Tuning a nanobody against a bacterial VOC domain protein

The target is a bacterial VOC domain-containing protein, possibly one domain of a longer chain. Its binding site spans strands and loops that mix charged and aromatic side chains.

Target sequence: MSKGVLHHLELYVSDLDRTVEFWGWLLEALGYKPFQKWEKGRSWKLDETYIVFVQTEERFLDIPYHRCRVGLNHLAFHGESRAQIDDLTVRLENRGINVLYKDQHPYAGGNMHYAVYFEDPDRIKVEVVAPKD

Starting nanobody: QVQLVESGGGLVQPGGSLRLSCAASGFNIKYYDLTWVRQAPGKGPEWIADIDVDGVTYRDDSTKGRFTISRDNAKNTLYLQMTSLKPEDTALYYCTALEDVPHSGLRSKTYRGPGTQVTVSS

The two are predicted to dock like this:
Amino acid sequence: MSKGVLHHLELYVSDLDRTVEFWGWLLEALGYKPFQKWEKGRSWKLDETYIVFVQTEERFLDIPYHRCRVGLNHLAFHGESRAQIDDLTVRLENRGINVLYKDQHPYAGGNMHYAVYFEDPDRIKVEVVAPKD
Amino acid sequence: QVQLVESGGGLVQPGGSLRLSCAASGFNIKYYDLTWVRQAPGKGPEWIADIDVDGVTYRDDSTKGRFTISRDNAKNTLYLQMTSLKPEDTALYYCTALEDVPHSGLRSKTYRGPGTQVTVSS
């Protein structure tokens, strides 16, 4: 039994509709299922871990997210295989999503680290990484 | 040889304008987040503005929008356009580069230039 596995993560986002369109597609491609839905939020769950997205209140929208400020730099997800990473990369590009570190892809994280990095609608950095050989 | 070299400083009257340049050699700035920092005599460094690898800028509100950071990756050069200069803007201005890496655990190269003096005086 694993101990201390992430139970859930809650992210406030600038525009929940855009977030749901992006994250719903991505998380379901990664095996997550829809979990909670209410007026200001949505979540997706895989096994015992779920990720929640909440519409940021208007009074806090004046300063956008920046991944180099105090707080979250990125989220990383396990992928199934190098082939899945390659397929996801093509699908990200076909959807016009900003894929990061393209000149170094798929080894931007190091020679032993096969991954794709990209941005969500708020420019939150997202990583999907293949298992090590 | 890896370096950053600033230029464009000098003596200017209050209300004047200057454009600072920071030319990089030995590395490609397109992989780096870039900043302008200033330091007046007897004071600590003051961070002025930054521009990330995607061209997104963030700046300290202390300059009241008088300074504009930009980058030209094709010329491997960072710029600071300064307007409405005041005596309190007198300082050594230098640029920094921080490699944009996927994870904080990877080594991130950093560089800093020697700076260019800006003096605003009647």
């Amino acid at each position: 039994m694993s101990k201390g596995v992430l139970h859930h993560l809650e992210l406030y986002v600038s525009d929940l509709d855009r977030t749901v369109e992006f994250w719903g597609w991505l998380l379901e491609a990664l095996g997550y299922k829809p979990f909670q839905k209410w007026e200001k939020g949505r979540s997706w769950k895989l096994d015992e871990t779920y990720i929640v997205f909440v519409q940021t209140e208007e009074r806090f929208l004046d300063i956008p997210y920046h991944r180099c400020r105090v707080g979250l730099n990125h989220l990383a997800f396990h992928g199934e295989s190098r082939a899945q990473i390659d397929d996801l990369t093509v699908r990200l590009e076909n959807r016009g999503i900003n894929v990061l570190y393209k000149d170094q892809h798929p080894y931007a994280g190091g020679n032993m680290h096969y991954a794709v990095y990209f941005e969500d609608p708020d420019r939150i950095k997202v990583e999907v990484v293949a298992p090590k050989d | 040889q890896v370096q950053l070299v600033e230029s464009g400083g000098g003596l200017v009257q209050p209300g004047g304008s200057l454009r600072l340049s920071c030319a990089a050699s030995g590395f490609n700035i397109k992989y780096y987040d870039l900043t302008w920092v200033r330091q007046a005599p007897g004071k600590g460094p003051e961070w002025i503005a930054d521009i990330d690898v995607d061209g997104v800028t963030y700046r300290d509100d202390s300059t009241k929008g008088r300074f504009t950071i930009s980058r030209d990756n094709a010329k491997n050069t960072l710029y600071l356009q300064m307007t409405s200069l005041k005596p309190e803007d007198t300082a050594l201005y230098y640029c920094t580069a921080l490699e944009d890496v996927p994870h904080s655990g990877l080594r991130s190269k950093t560089y800093r230039g020697p700076g260019t003096q800006v003096t605003v005086s009647s």

Numbering is sequential along each chain, with no antibody scheme. All structures and outcomes here are computed rather than measured, so real binding may differ. Each candidate makes replacements in the template, the best design so far.

We begin with D52E/H103F. The binder's D52, in CDR2, forms a salt bridge with target R123, while H103, in CDR3, rests on target Y117 and hydrogen-bonds to it and E127. For this variant, predicted binding deteriorates. No reliable pose emerges, though phenylalanine's inability to make those hydrogen bonds may matter.

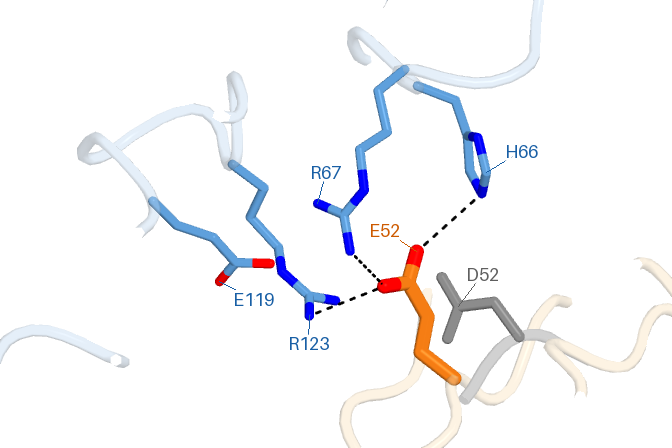
D52E near target H66, R67, E119 and R123, with the old side chain gray, the new one orange and target residues blue. Only one of the repeated predictions is pictured each time, with dashes for its possible hydrogen bonds; only those that persist from model to model count as bonds in the text.

Y31N/V56Q changes a CDR1 tyrosine that lies against and hydrogen-bonds to target D103, and a CDR2 valine that leans on target R123. In this binder, the pair is expected to reduce binding. The complex is too uncertain to show why.

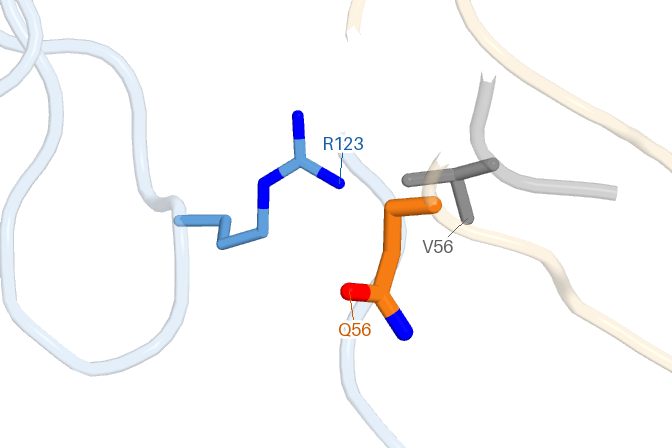
V56Q beside target R123.

In Y58F/D100Y, the CDR2 tyrosine only grazes target R69, while the CDR3 aspartate sits against target Y101 and hydrogen-bonds to it. These replacements are predicted to render the binder less potent. Without a dependable pose, neither can be singled out.

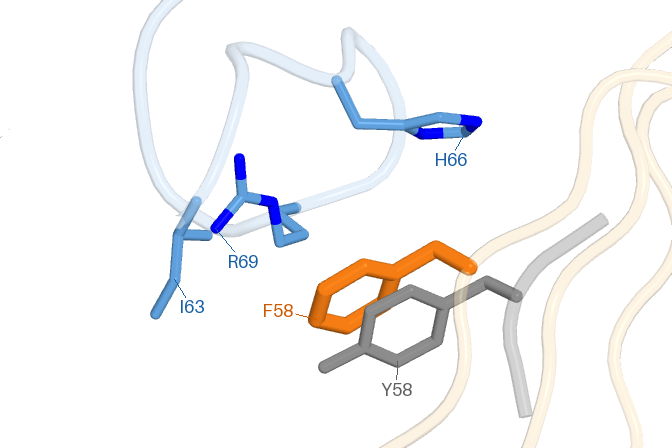
Y58F with target I63, H66 and R69.

V56W/D100Y puts large aromatics in place of the valine on target R123 and the aspartate on target Y101. Modelled binding deteriorates, and the binder's placement is unclear. Two weaker candidates now share D100Y, which casts suspicion on it without isolating it.

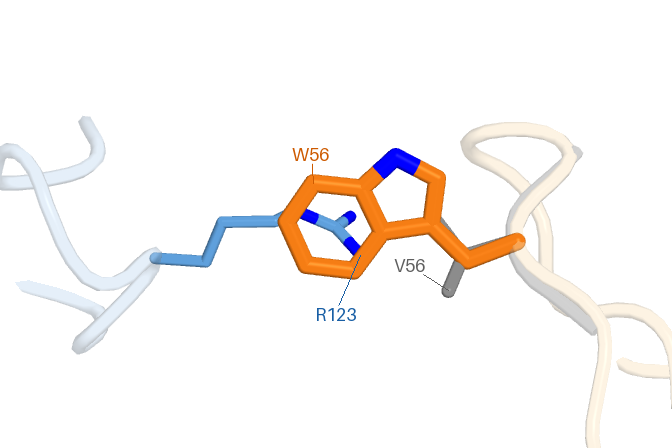
V56W beside target R123, laid onto the template's pose.

D33F replaces a CDR1 aspartate that just brushes target C68. It boosts predicted binding and enters the template. The new ring settles against C68, probably a better match for that fairly nonpolar side chain than a carboxylate. Elsewhere, binder Y58 meets target P64, binder D100 gains a salt bridge to target R67, and binder V101 gains a backbone hydrogen bond to target K125.

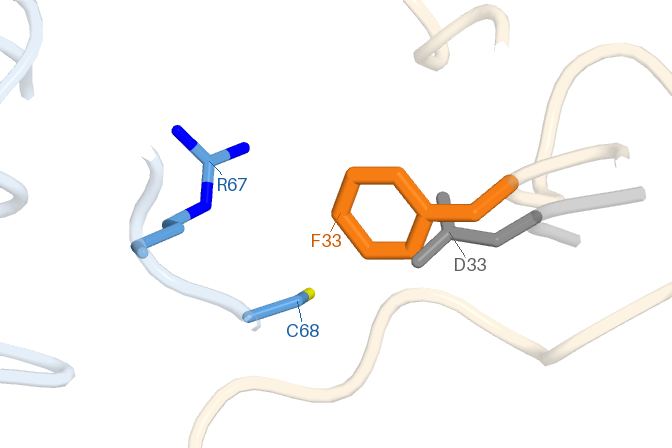
D33F with target R67 and C68.

D100W/P102W alters CDR3, where D100 holds target R67 and Y101. Binder P102 nestles among target Y101, A108, G109 and Y117, with a backbone hydrogen bond to K125. The pair is predicted to render the binder far less potent. No trustworthy pose results; two tryptophans may be too bulky for this closely fitted loop.

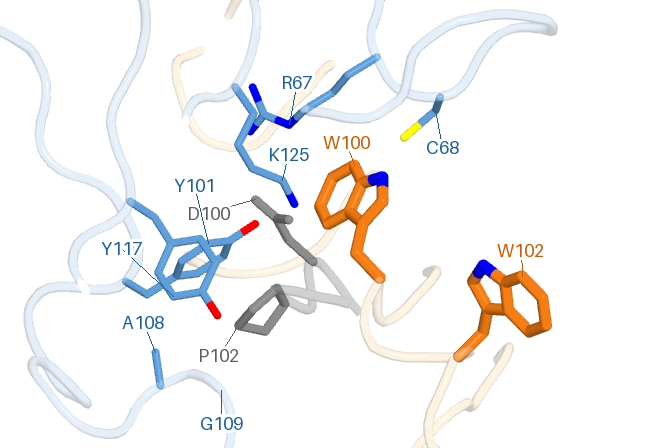
D100W/P102W laid onto the template's pose, near target R67, Y101, Y117 and K125.

Next is D54N/H103N. In CDR2, D54 forms a salt bridge with target R123 and a hydrogen bond with N98, but lies near the target's negative E119. Binder H103 bonds to target Y117 and E127. Binding is expected to deteriorate.

Binder N54 keeps target N98 and reaches the V99 backbone and K102, while binder N103 keeps target Y117 and trades E127 for H74. Binder L98 also meets target C68. Losing the charged partners R123 and E127 may outweigh these gains and the relief from repulsion.

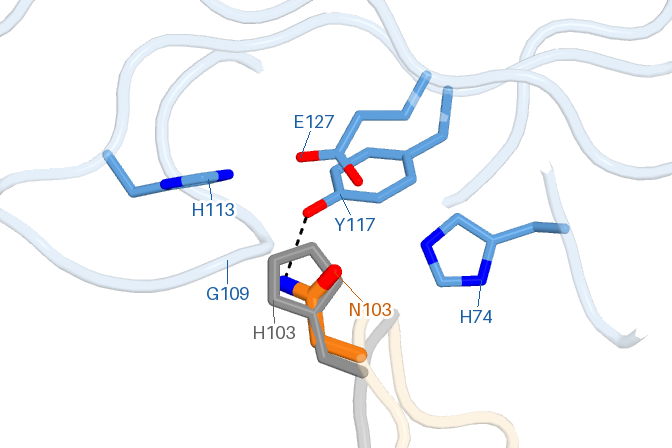
H103N among target H74, Y117 and E127.

D54G/Y58R replaces the same aspartate, along with the tyrosine now resting on target P64 and H66. This reduces computed binding and leaves the pose unresolved. Glycine cannot form the salt bridge, and arginine may be unwelcome near the target's own arginines.

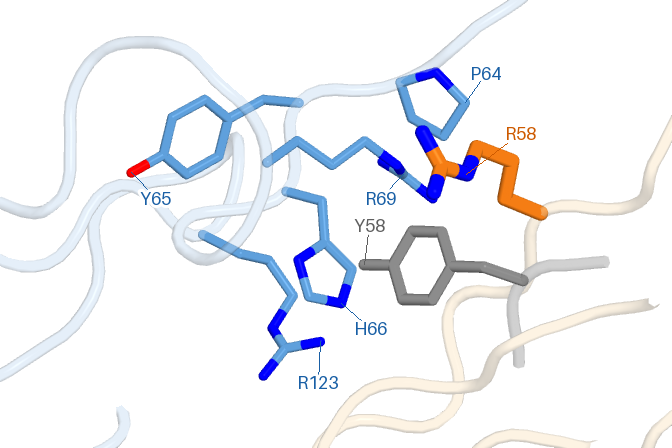
Y58R near target P64, H66, R69 and R123.

D52W/T110S exchanges an aspartate paired with target R123 and a CDR3 threonine with no lasting target contact. The pair is predicted to render the binder more potent, and both replacements join the template.

Binder W52 lies against target H66 and R123 and hydrogen-bonds to H66, while S110 remains unengaged. A broad ring plausibly covers these flat side chains better than aspartate does. Binder F33 also reaches target R67, and binder D50 forms a salt bridge with target R69. Binder Y58 leaves target H66 and hydrogen-bonds to R123, while binder D54 loses its bond to target N98.

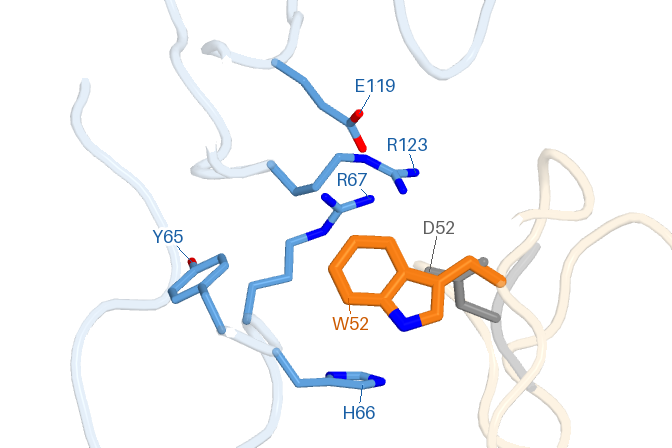
D52W among target Y65, H66, R67 and R123.

Y32F removes the hydroxyl from a CDR1 tyrosine that has no consistent target partner. Predicted binding persists about unchanged, so the template keeps Y32. Phenylalanine finds no partner either, which likely explains the indifference.

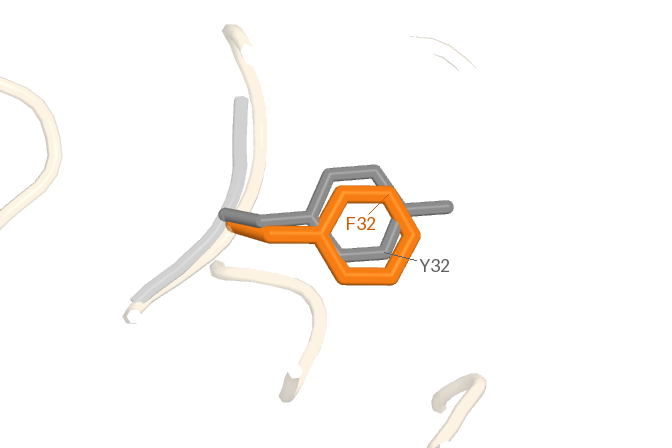
Y32F, with no target residue close enough to draw.

P102M/H103T changes the proline tucked among target Y101, A108, G109 and Y117, and the histidine bonded to Y117. The pair reduces modelled binding. Methionine preserves the proline's contacts except G109, but threonine makes no stable contact. Losing the histidine's grip is a likely cause, although either replacement could contribute.

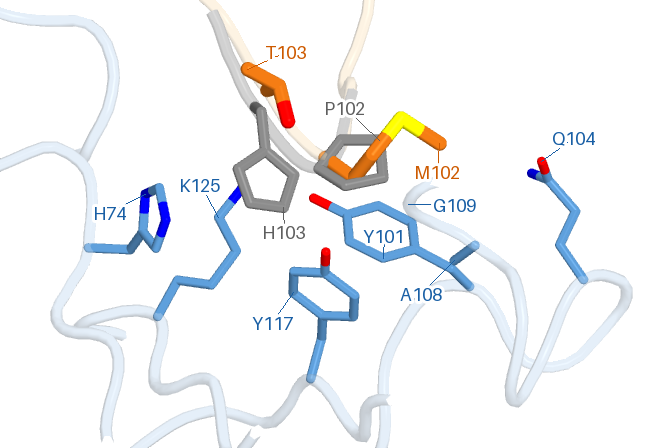
P102M/H103T with target Y101, A108, G109 and Y117.

W52D restores aspartate where tryptophan covers target H66 and R123, keeping binder S110. This is predicted to render the binder less potent. The R123 salt bridge returns, as does binder D54's bond to target N98. Binder Y58 swaps its bond to target R123 for contact with R69, and binder L98 leaves target C68. This single reversal isolates the tryptophan's benefit, suggesting that its packing is worth more here than the salt bridge.

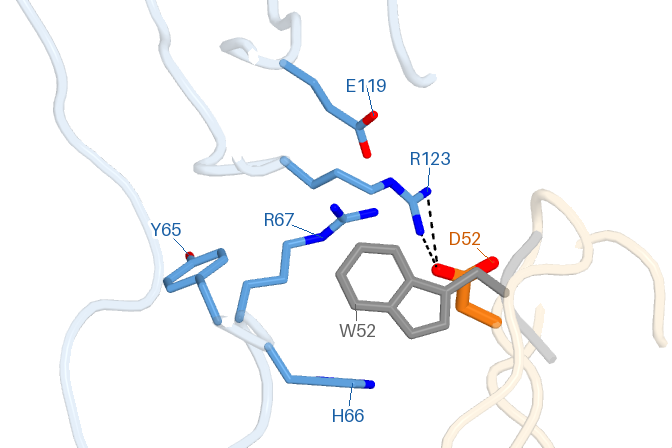
W52D near target Y65, H66 and R123.

W52K/H103M replaces that same tryptophan and the histidine on target Y117. Computed binding deteriorates sharply, with no credible pose. Lysine may be repelled by target R123, and methionine cannot reproduce the histidine's hydrogen bonding.

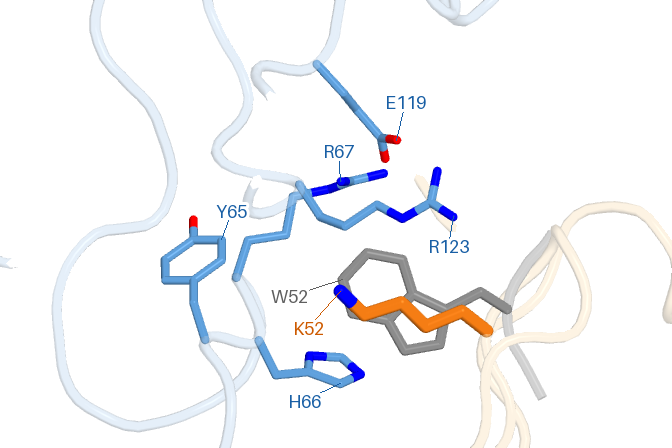
W52K near target H66, R67, E119 and R123.

In D100A/V101W, the aspartate engages target R67 and Y101, and its CDR3 neighbor makes backbone hydrogen bonds to target Y101 and K125. The pair is expected to reduce binding greatly. The pose is uncertain, but alanine cannot keep the salt bridge, and tryptophan may crowd the loop.

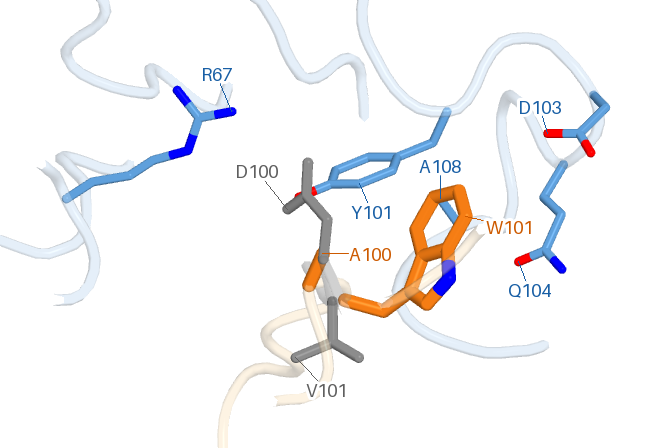
D100A/V101W with target R67, Y101, D103 and A108.

V56E/R107G changes a CDR2 valine that now only skims target R123 and a CDR3 arginine with no regular target contact. The pair is predicted to render the binder more potent, and this candidate becomes the template.

Binder E56 still only skims R123, and G107 stays unengaged. Framework W47 gains contact with target P64, while binder W52 loses its hydrogen bond to target H66. These contacts do not clearly explain the gain, though a more negative binder might suit the site's arginines.

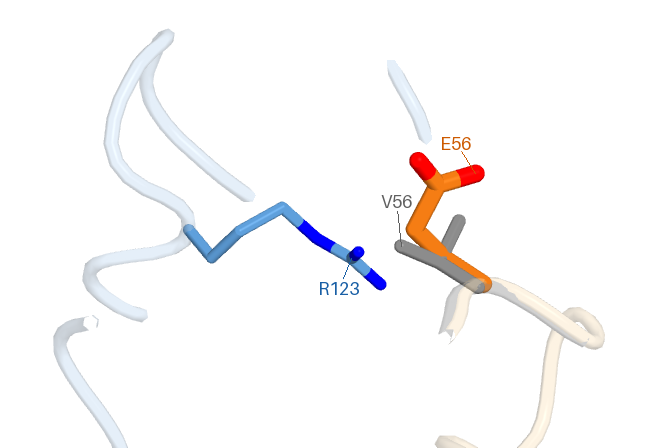
V56E beside target R123.

W52D/G107E replaces the tryptophan, now against target Y65, H66 and R123, and the unengaged glycine. Predicted binding deteriorates steeply. Binder D52 regains its R123 salt bridge, and E107 finds no lasting partner. Binder E56 and Y58 settle against target R123 and H66 respectively, but binder W47 leaves target P64. Losing the tryptophan probably hurts again; the larger drop could reflect G107E or the changed template.

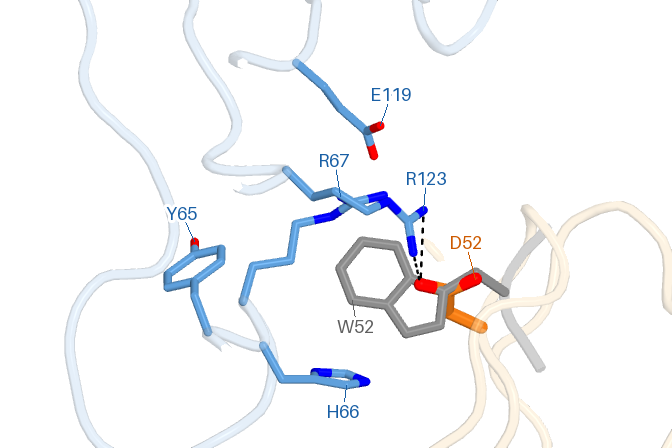
W52D among target Y65, H66, R67 and R123.

The best design overall carries D33F/D52W/V56E/R107G/T110S. It has a confidently modelled interface and is predicted to bind far better than the starting nanobody.

Final sequence: QVQLVESGGGLVQPGGSLRLSCAASGFNIKYYFLTWVRQAPGKGPEWIADIWVDGETYRDDSTKGRFTISRDNAKNTLYLQMTSLKPEDTALYYCTALEDVPHSGLGSKSYRGPGTQVTVSS

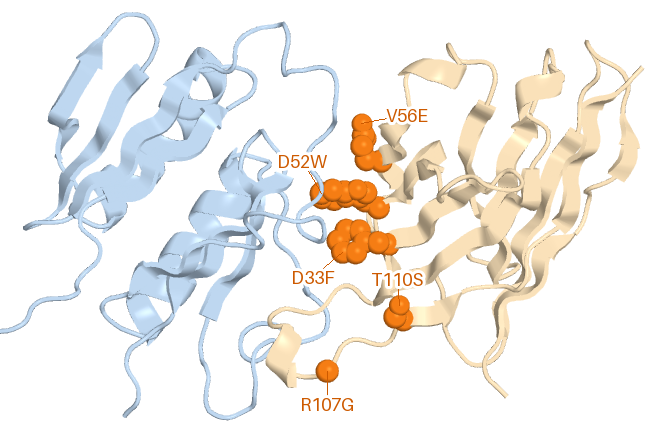
The final complex, with the target pale blue, the binder pale orange and side chains that differ from the start as orange spheres.

Against this target, the predictions favor aromatic side chains along its P64 to C68 loop. The best-supported choices are binder F33, against target H66, R67 and C68, and binder W52, against target Y65, H66 and R123. Binder W47, Y58 and L98 extend that packing. Around it, the binder's acidic D50, D54 and D100 pair with target R69, R123 and R67 respectively.

In CDR3, the predictions favor keeping D100 through H103: an aspartate, a compact valine and proline with backbone bonds to target K125, and a histidine bonding to target Y117 and E127. Every candidate that altered this stretch fared worse, though always with paired replacements. They argue against crowding it with large aromatics, removing the charge at binder position 54 or 100, or giving up the ring at position 52 for a charged side chain, even one that makes a salt bridge.